User: The target is a repeat protein from Megamimivirinae, possibly a single domain of it: MTSIFGFLNFSNDTIGYKKMLCCMENGEYKSAVATLIIPSSAQIVSRQNNDGYREGEMLTNTAFVQKMETLDGKPFDDINLTQYCSDNGSGISFETGKTIQVELNLSIHHGIRFFPNKKDAINNYYS

The starting design is a 91-residue minibinder: GLRVDIYADDDQPDKVTIEIYKVDGDDEEFLVEIILEKLSEGTFRQTTIDANGNEKTVEVKASSVTNAAFEAVEKFAKDNGWSKNQVVPPQ

Predicted structure:
Amino acid sequence: MTSIFGFLNFSNDTIGYKKMLCCMENGEYKSAVATLIIPSSAQIVSRQNNDGYREGEMLTNTAFVQKMETLDGKPFDDINLTQYCSDNGSGISFETGKTIQVELNLSIHHGIRFFPNKKDAINNYYS
Amino acid sequence: GLRVDIYADDDQPDKVTIEIYKVDGDDEEFLVEIILEKLSEGTFRQTTIDANGNEKTVEVKASSVTNAAFEAVEKFAKDNGWSKNQVVPPQ
Repeated sequence: MTSIFGFLNFSNDTIGYKKMLCCMENGEYKSAVATLIIPSSAQIVSRQNNDGYREGEMLTNTAFVQKMETLDGKPFDDINLTQYCSDNGSGISFETGKTIQVELNLSIHHGIRFFPNKKDAINNYYS
Repeated sequence: GLRVDIYADDDQPDKVTIEIYKVDGDDEEFLVEIILEKLSEGTFRQTTIDANGNEKTVEVKASSVTNAAFEAVEKFAKDNGWSKNQVVPPQ
């Protein structure tokens, strides 16, 4: 199966957003949205499909987790009670204050997935 | 500006194809196709086919086919006087 990606290049660091599921110390799961800083040196591609490209899911090899918020925009103040946060299906863990680096593999869509708009991240989690 | 499309296939994990277009409003002009294929670990065959069908093949070093592809795009842009601000997202 052939996939098409759009190459993206930015002059400055870029802000991205990513919905996650966080496992709390008490075993409870809570949804969060991370604000990601994508460095200008990062590799970034957008996924394309033939039936309607839009501002949608992007893929990068590097992201700094600037902060975590509840889905309604409040600080995710349970950091001391959080075991880990991960995205759906990629196996990548995210932690506030850390940079994640992965190697992009375009043939299998492996990378850090994110959206340029917070609403899209919250509403189009599985896009 | 430049629009850069990257093609990858799950059946061919060691190959990436790149197409670069010049976009000016509604006008679109094909500039080049670049194909990266793994020859051995760390070494890739880069084939460049311009709009007139002229083909050139060189060997390049990279840690992966994906990295080889990104380096090829950056080199094309630099060699042809395109800055980072002129690379546009797909429509």

How does it sit on the target?

Model: The binder's first strand pairs with the target's, with backbone hydrogen bonds from Val4, Ile6 and Ala8 to target Phe7, Phe5 and Ser3. On the binder's first helix, Thr66 rests on target Leu104 and Leu106, while Phe70 meets target Phe7, Gln43, Val45 and Leu104. Every structure and outcome here is a model's prediction, with no assay behind it. This design is the parent sequence, which is replaced only when a candidate improves on it.

User: Would you expect the binder edits Val4 to Leu and Phe70 to Val to destabilise the complex?

Model: Yes, it is likely much destabilised. Both original side chains lie against target Phe7, so enlarging one and shrinking the other may spoil a shared fit. No reliable pose emerges to check this.

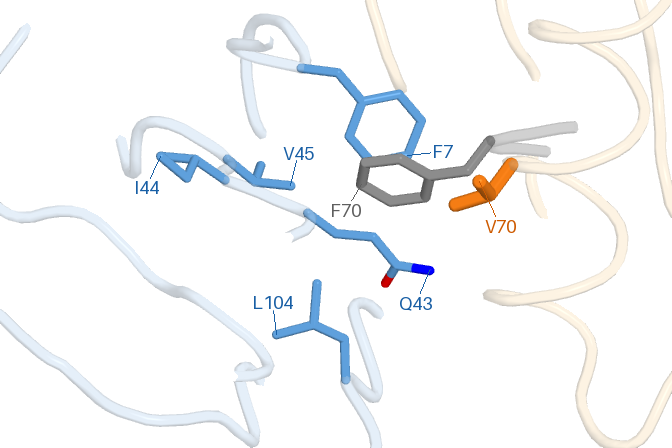
Phe70 to Val near target Phe7, Gln43 and Val45, with the old side chain gray, the new one orange and target residues blue. Here and below, any dashes link polar atoms that lie close in one sampled model; the text goes by what most predictions agree on, which may be fewer bonds.

User: Is Pro13 to Arg deleterious to binding?

Model: No, it is predicted to be neutral. This loop proline only grazes target Ser107. The longer arginine lies against target Ser107 and Ile108, with no evident benefit.

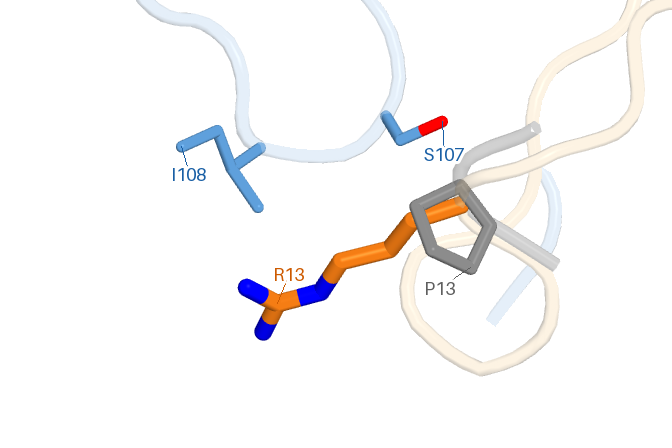
Pro13 to Arg beside target Ser107 and Ile108.

User: How does Asp5 to Tyr with Phe70 to His fare against the parent sequence?

Model: It fares far worse in the prediction. On the first strand, Tyr5 rests on target Ile4, which aspartate only brushes. His70 keeps target Phe7 and Gln43 but loses Val45 and Leu104. A polar ring may suit that greasy patch poorly, though either edit could be responsible.

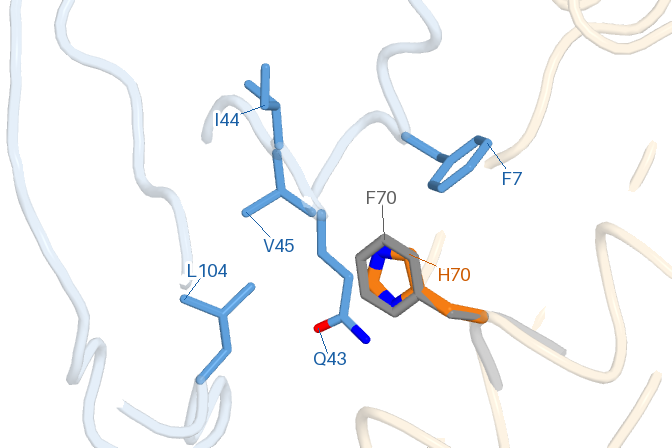
Phe70 to His among target Phe7, Gln43, Val45 and Leu104.

User: Would Pro90 to Asp destabilise the complex?

Model: No, stability likely stays the same. Near the binder's end, Pro90 touches target Gly6 and Gln48. Aspartate keeps only Gln48, suggesting that the glycine contact matters little.

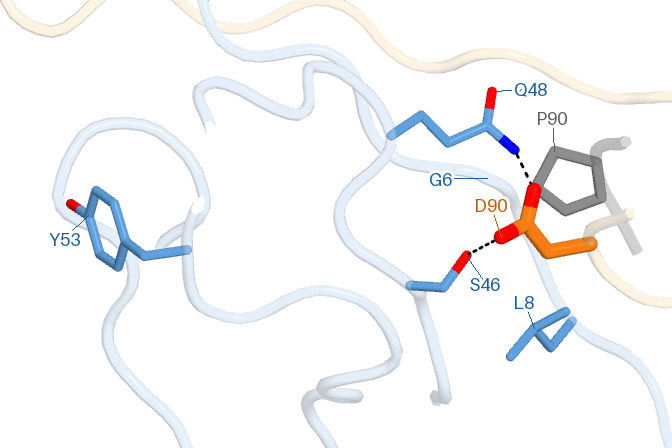
Pro90 to Asp near target Gly6 and Gln48.

User: Are Phe70 to Ala and Asn85 to Asp deleterious together?

Model: Yes, they are predicted to be deleterious. Alanine is too short to reach target Val45 and Leu104, and in the binder's late loop Asp85 gives up asparagine's hydrogen bond to target Ser11. Either loss could contribute.

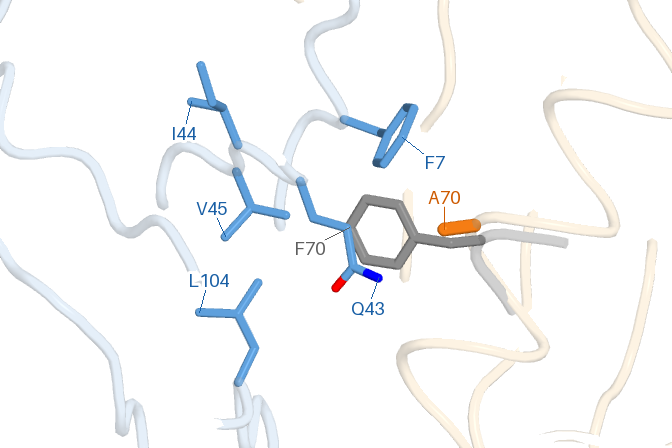
Phe70 to Ala with target Phe7, Val45 and Leu104.

User: How does Phe70 to Met compare with the parent sequence?

Model: It is predicted to fare about equally. Methionine loses target Leu104 but keeps Phe7, Gln43 and Val45, while binder Ser63 and Asn67 gain hydrogen bonds to target Glu103. A long, flexible, nonpolar chain can apparently stand in for the ring. The parent sequence keeps Phe70.

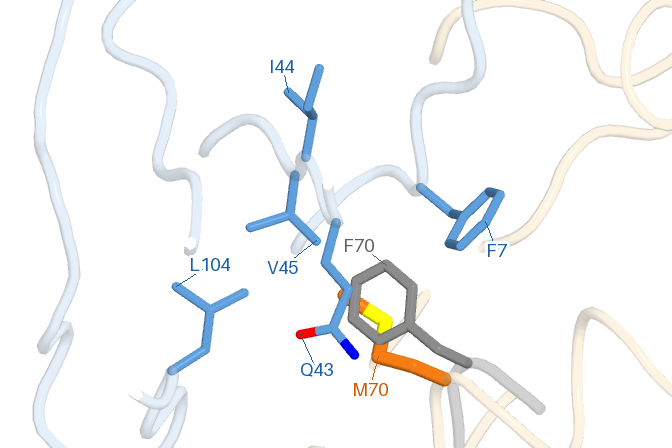
Phe70 to Met among target Phe7, Gln43 and Val45.

User: Would you expect Ile6 to Trp with Gln91 to Ile to destabilise the complex?

Model: Yes, likely by a large margin. Trp6 retains the strand pairing and the contact with target Phe7, and adds packing on target Phe5 and Leu106, but binder Thr66 no longer packs on Leu106. Neither residue at 91 holds a steady contact, so crowding by tryptophan is a plausible, unproven cause.

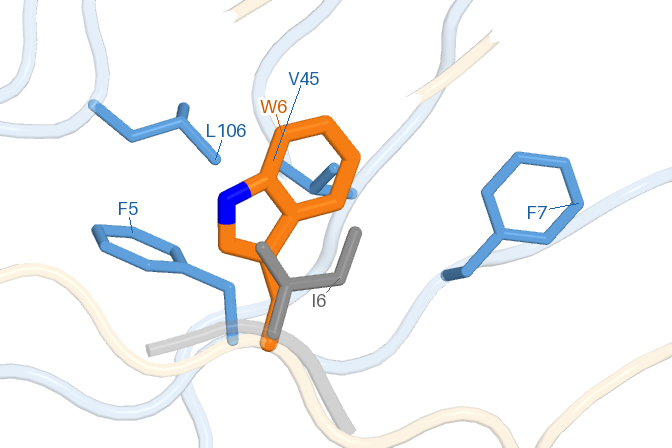
Ile6 to Trp beside target Phe5, Phe7 and Leu106.

User: Is Phe70 to Tyr deleterious to binding?

Model: Yes, severely so in the prediction. Tyrosine keeps target Phe7, Gln43 and Val45, loses Leu104 and gains a hydrogen bond to the backbone of target Ile44. Methionine loses Leu104 harmlessly, so the likelier problem is the hydroxyl, which may cost more to fit and bury than its bond repays.

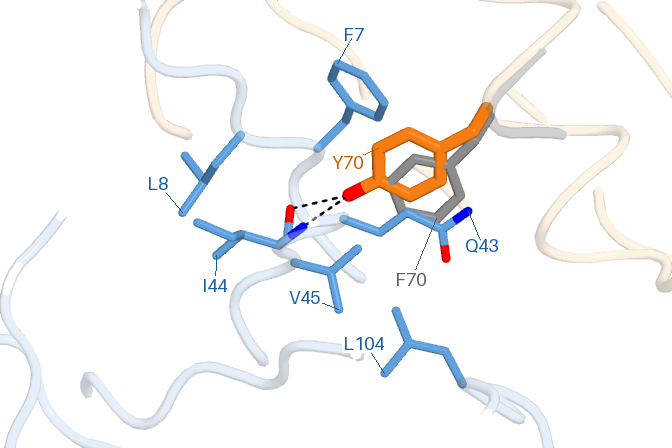
Phe70 to Tyr near target Phe7, Ile44 and Val45.

User: How does Val4 to Ala with Phe70 to His fare?

Model: It is predicted to fare far worse, and the model cannot place it with confidence. Both edits shrink side chains that cover target Phe7, and histidine adds polarity. Their separate effects are unknown.

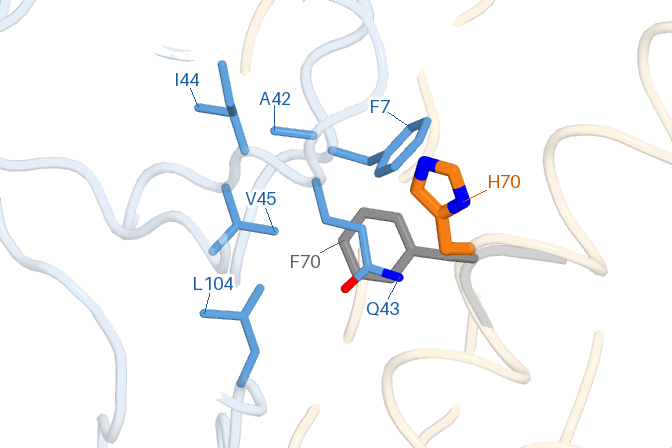
Phe70 to His near target Phe7, Gln43 and Val45.

User: Would Pro89 to Met destabilise the complex?

Model: No, stability is likely unchanged. Proline and methionine alike only skim target Leu8, so this loop position seems peripheral.

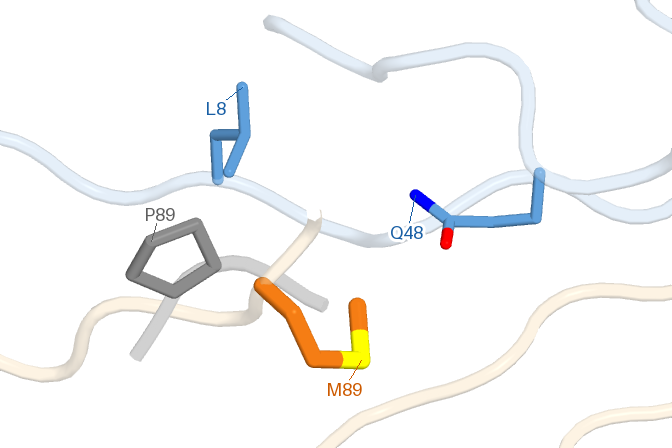
Pro89 to Met near target Leu8 and Gln48.

User: Is Pro90 to Phe deleterious?

Model: No, its computed effect is neutral. Phenylalanine touches target Gly6 and Gln48, as proline does. With both an acid and an aromatic ring tolerated, this spot appears to have little chemical preference.

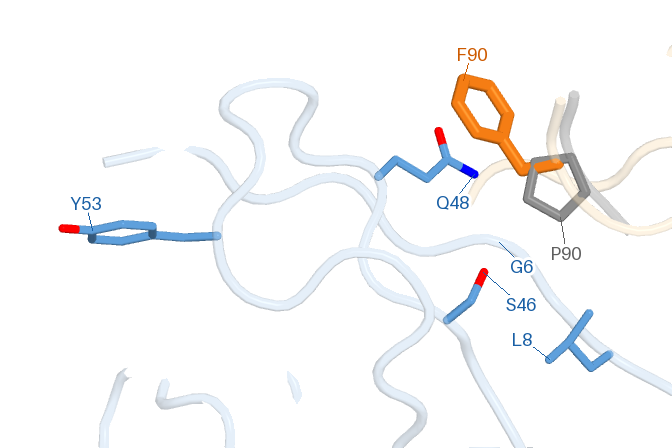
Pro90 to Phe beside target Gly6 and Gln48.

User: How does Ser64 to Pro with Phe70 to Gln compare with the parent sequence?

Model: It fares worse in the model. Just before the helix, Pro64 still touches target Glu103 but cannot supply serine's hydrogen bond. Gln70 bonds to target Gln43 while losing Val45 and Leu104, and binder Val73 and Val87 slip off target Phe7. Reduced nonpolar packing may be the cost, but the edits are not separated.

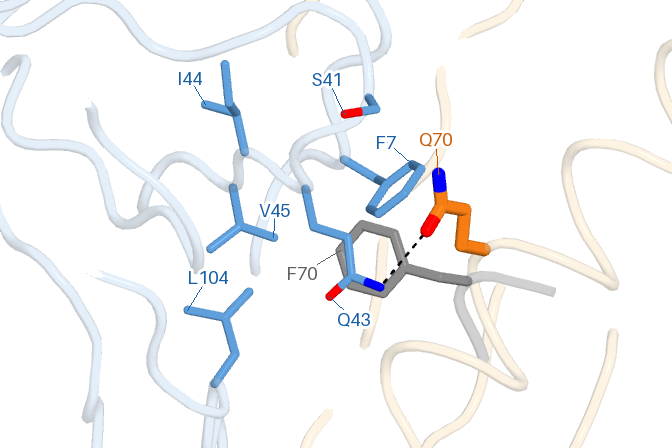
Phe70 to Gln among target Phe7, Gln43 and Val45.

User: Would you expect Ala8 to Gln with Lys84 to Gln to destabilise the complex?

Model: Yes, it is likely greatly destabilised. In the parent sequence, Ala8 tucks against target Leu106 and Ser107, and the loop residue Lys84 lies on target Asn9. Glutamine may be too large for alanine's place, but there is no trustworthy pose to show what changes.

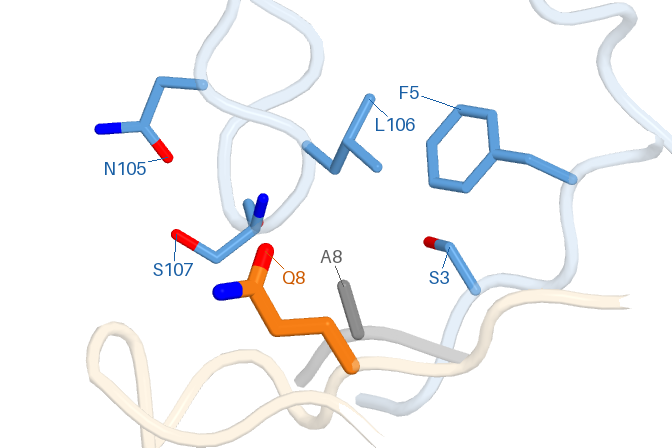
Ala8 to Gln, laid onto the parent sequence's pose, near target Ser3, Leu106 and Ser107.

User: Are Pro13 to Ser and Phe70 to Asn deleterious together?

Model: Yes, the predicted harm is large, and the binding arrangement is uncertain. Pro13 hardly meets the target and tolerates arginine, so suspicion falls more on short, polar asparagine taking phenylalanine's place by target Phe7 and Val45.

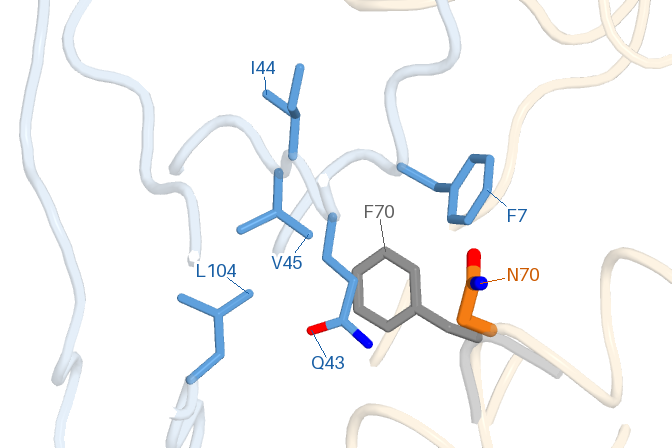
Phe70 to Asn, laid onto the parent sequence's pose, near target Phe7, Val45 and Leu104.

User: How does Ala8 to Phe fare?

Model: It is predicted to fare worse. The ring keeps alanine's contacts and adds target Phe5, but neighbouring binder Asp9 loses its hydrogen bonds to target Met1 and Thr2. The extra bulk may disturb the end of the paired strands.

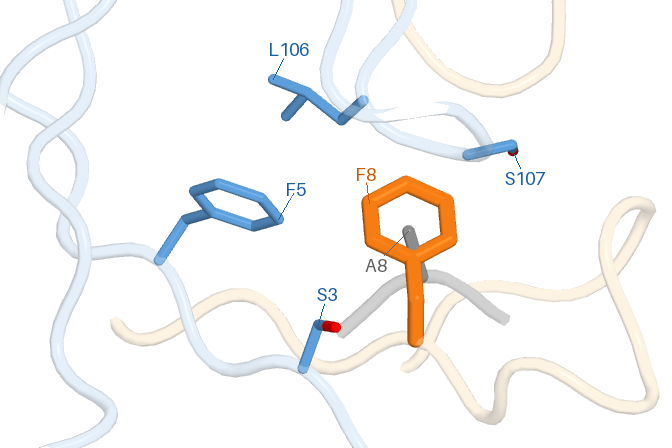
Ala8 to Phe among target Phe5, Leu106 and Ser107.

User: Would Ala8 to Gln with Phe70 to Met destabilise the complex?

Model: Yes, likely very much, and no dependable pose is found. Met70 alone is neutral, which points to Gln8 or the combination. As with phenylalanine, the space by target Leu106 seems to suit a larger side chain poorly.

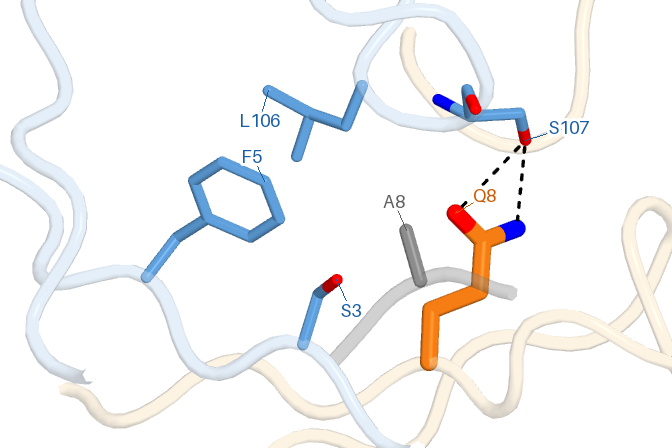
Ala8 to Gln near target Ser3, Phe5 and Leu106.

User: Is Gln91 to Lys deleterious?

Model: No, the prediction is neutral. The binder's last residue makes no lasting contact in either form, so the new charge probably has little to act on.

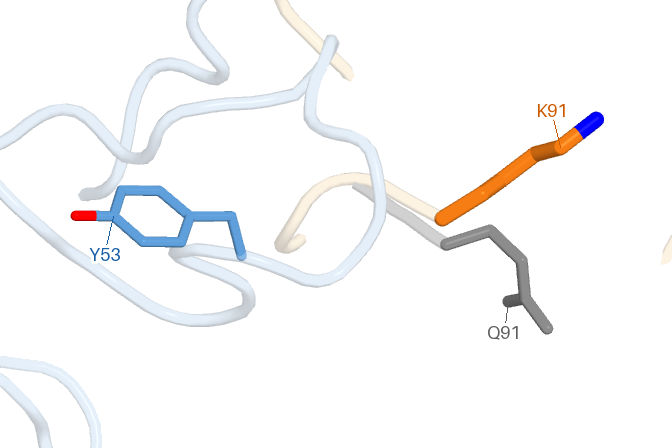
Gln91 to Lys with target Tyr53.

User: How does Asp10 to Glu fare against the parent sequence?

Model: It is predicted to fare better and becomes the new parent sequence. In the loop after the first strand, Asp10 hydrogen-bonds to the backbone of target Met1. Glutamate gives that up and lies against target Ile108, which its extra methylene may help it reach. Binder Ser63 and Thr66 also gain hydrogen bonds to target Glu103 and the Leu106 backbone, but those appear in the neutral Met70 candidate too, so they are a doubtful explanation.

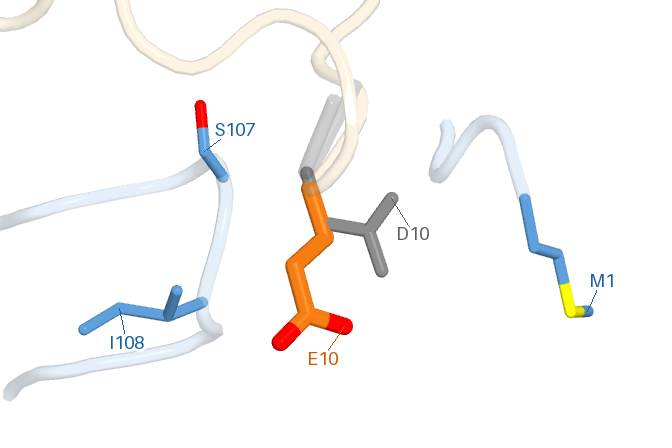
Asp10 to Glu near target Met1, Ser107 and Ile108.

User: Would you expect Asp5 to Tyr with Val73 to Ile to destabilise the complex?

Model: No, the complex is likely stabilised, and both edits join Glu10 in the parent sequence. Asp5 now hydrogen-bonds to target Gln48, whereas tyrosine only brushes target Ile4, Phe5 and Gln48. On the helix, Ile73 keeps valine's contact with target Phe7 and may fill the space more snugly. Binder Ala8 gains packing on target Ser107, Thr66 shifts its bond from the backbone of target Leu106 to that of Leu104, and Ser63 loses its bond. These contacts do not settle which edit helps. The result does suggest that His70 is the greater liability in the earlier Tyr5 candidate.

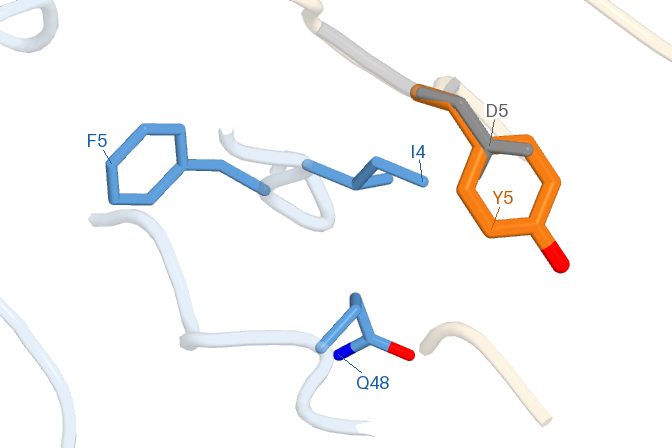
Asp5 to Tyr beside target Ile4, Phe5 and Gln48.

User: Which design is best overall, and what does this target want from a binder?

Model: The best carries Asp5 to Tyr, Asp10 to Glu and Val73 to Ile. It is predicted to be far better than the start, with a confidently modelled interface: GLRVYIYADEDQPDKVTIEIYKVDGDDEEFLVEIILEKLSEGTFRQTTIDANGNEKTVEVKASSVTNAAFEAIEKFAKDNGWSKNQVVPPQ

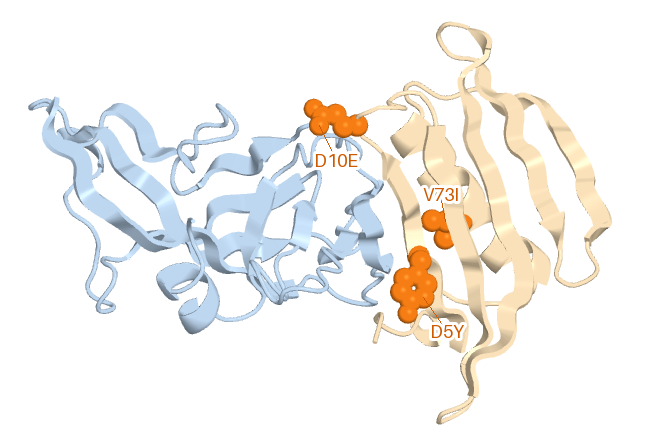
The final complex, with the target pale blue, the binder pale orange and side chains that differ from the start as orange spheres.

The predictions favor a paired strand carrying compact nonpolar side chains: Val4 and Ile6 against target Phe7, and a small Ala8 by target Leu106. Only position 8 is tested alone, but every candidate altering any of the three does worse. On the helix they favor a large nonpolar residue at 70, phenylalanine or methionine, over target Phe7 and Val45, with an aliphatic residue at 73. Binder Asp9, Ser64, Thr66 and Asn67 supply the surrounding hydrogen bonds.

Glutamate is preferred to aspartate at 10, and Tyr5 with Ile73 is favored as a pair. Positions 13, 89, 90 and 91 tolerate the single edits tried. The things to avoid are bulk at 8, probably also at 6, and polar or short side chains at 70, even when the replacement offers a new contact or hydrogen bond.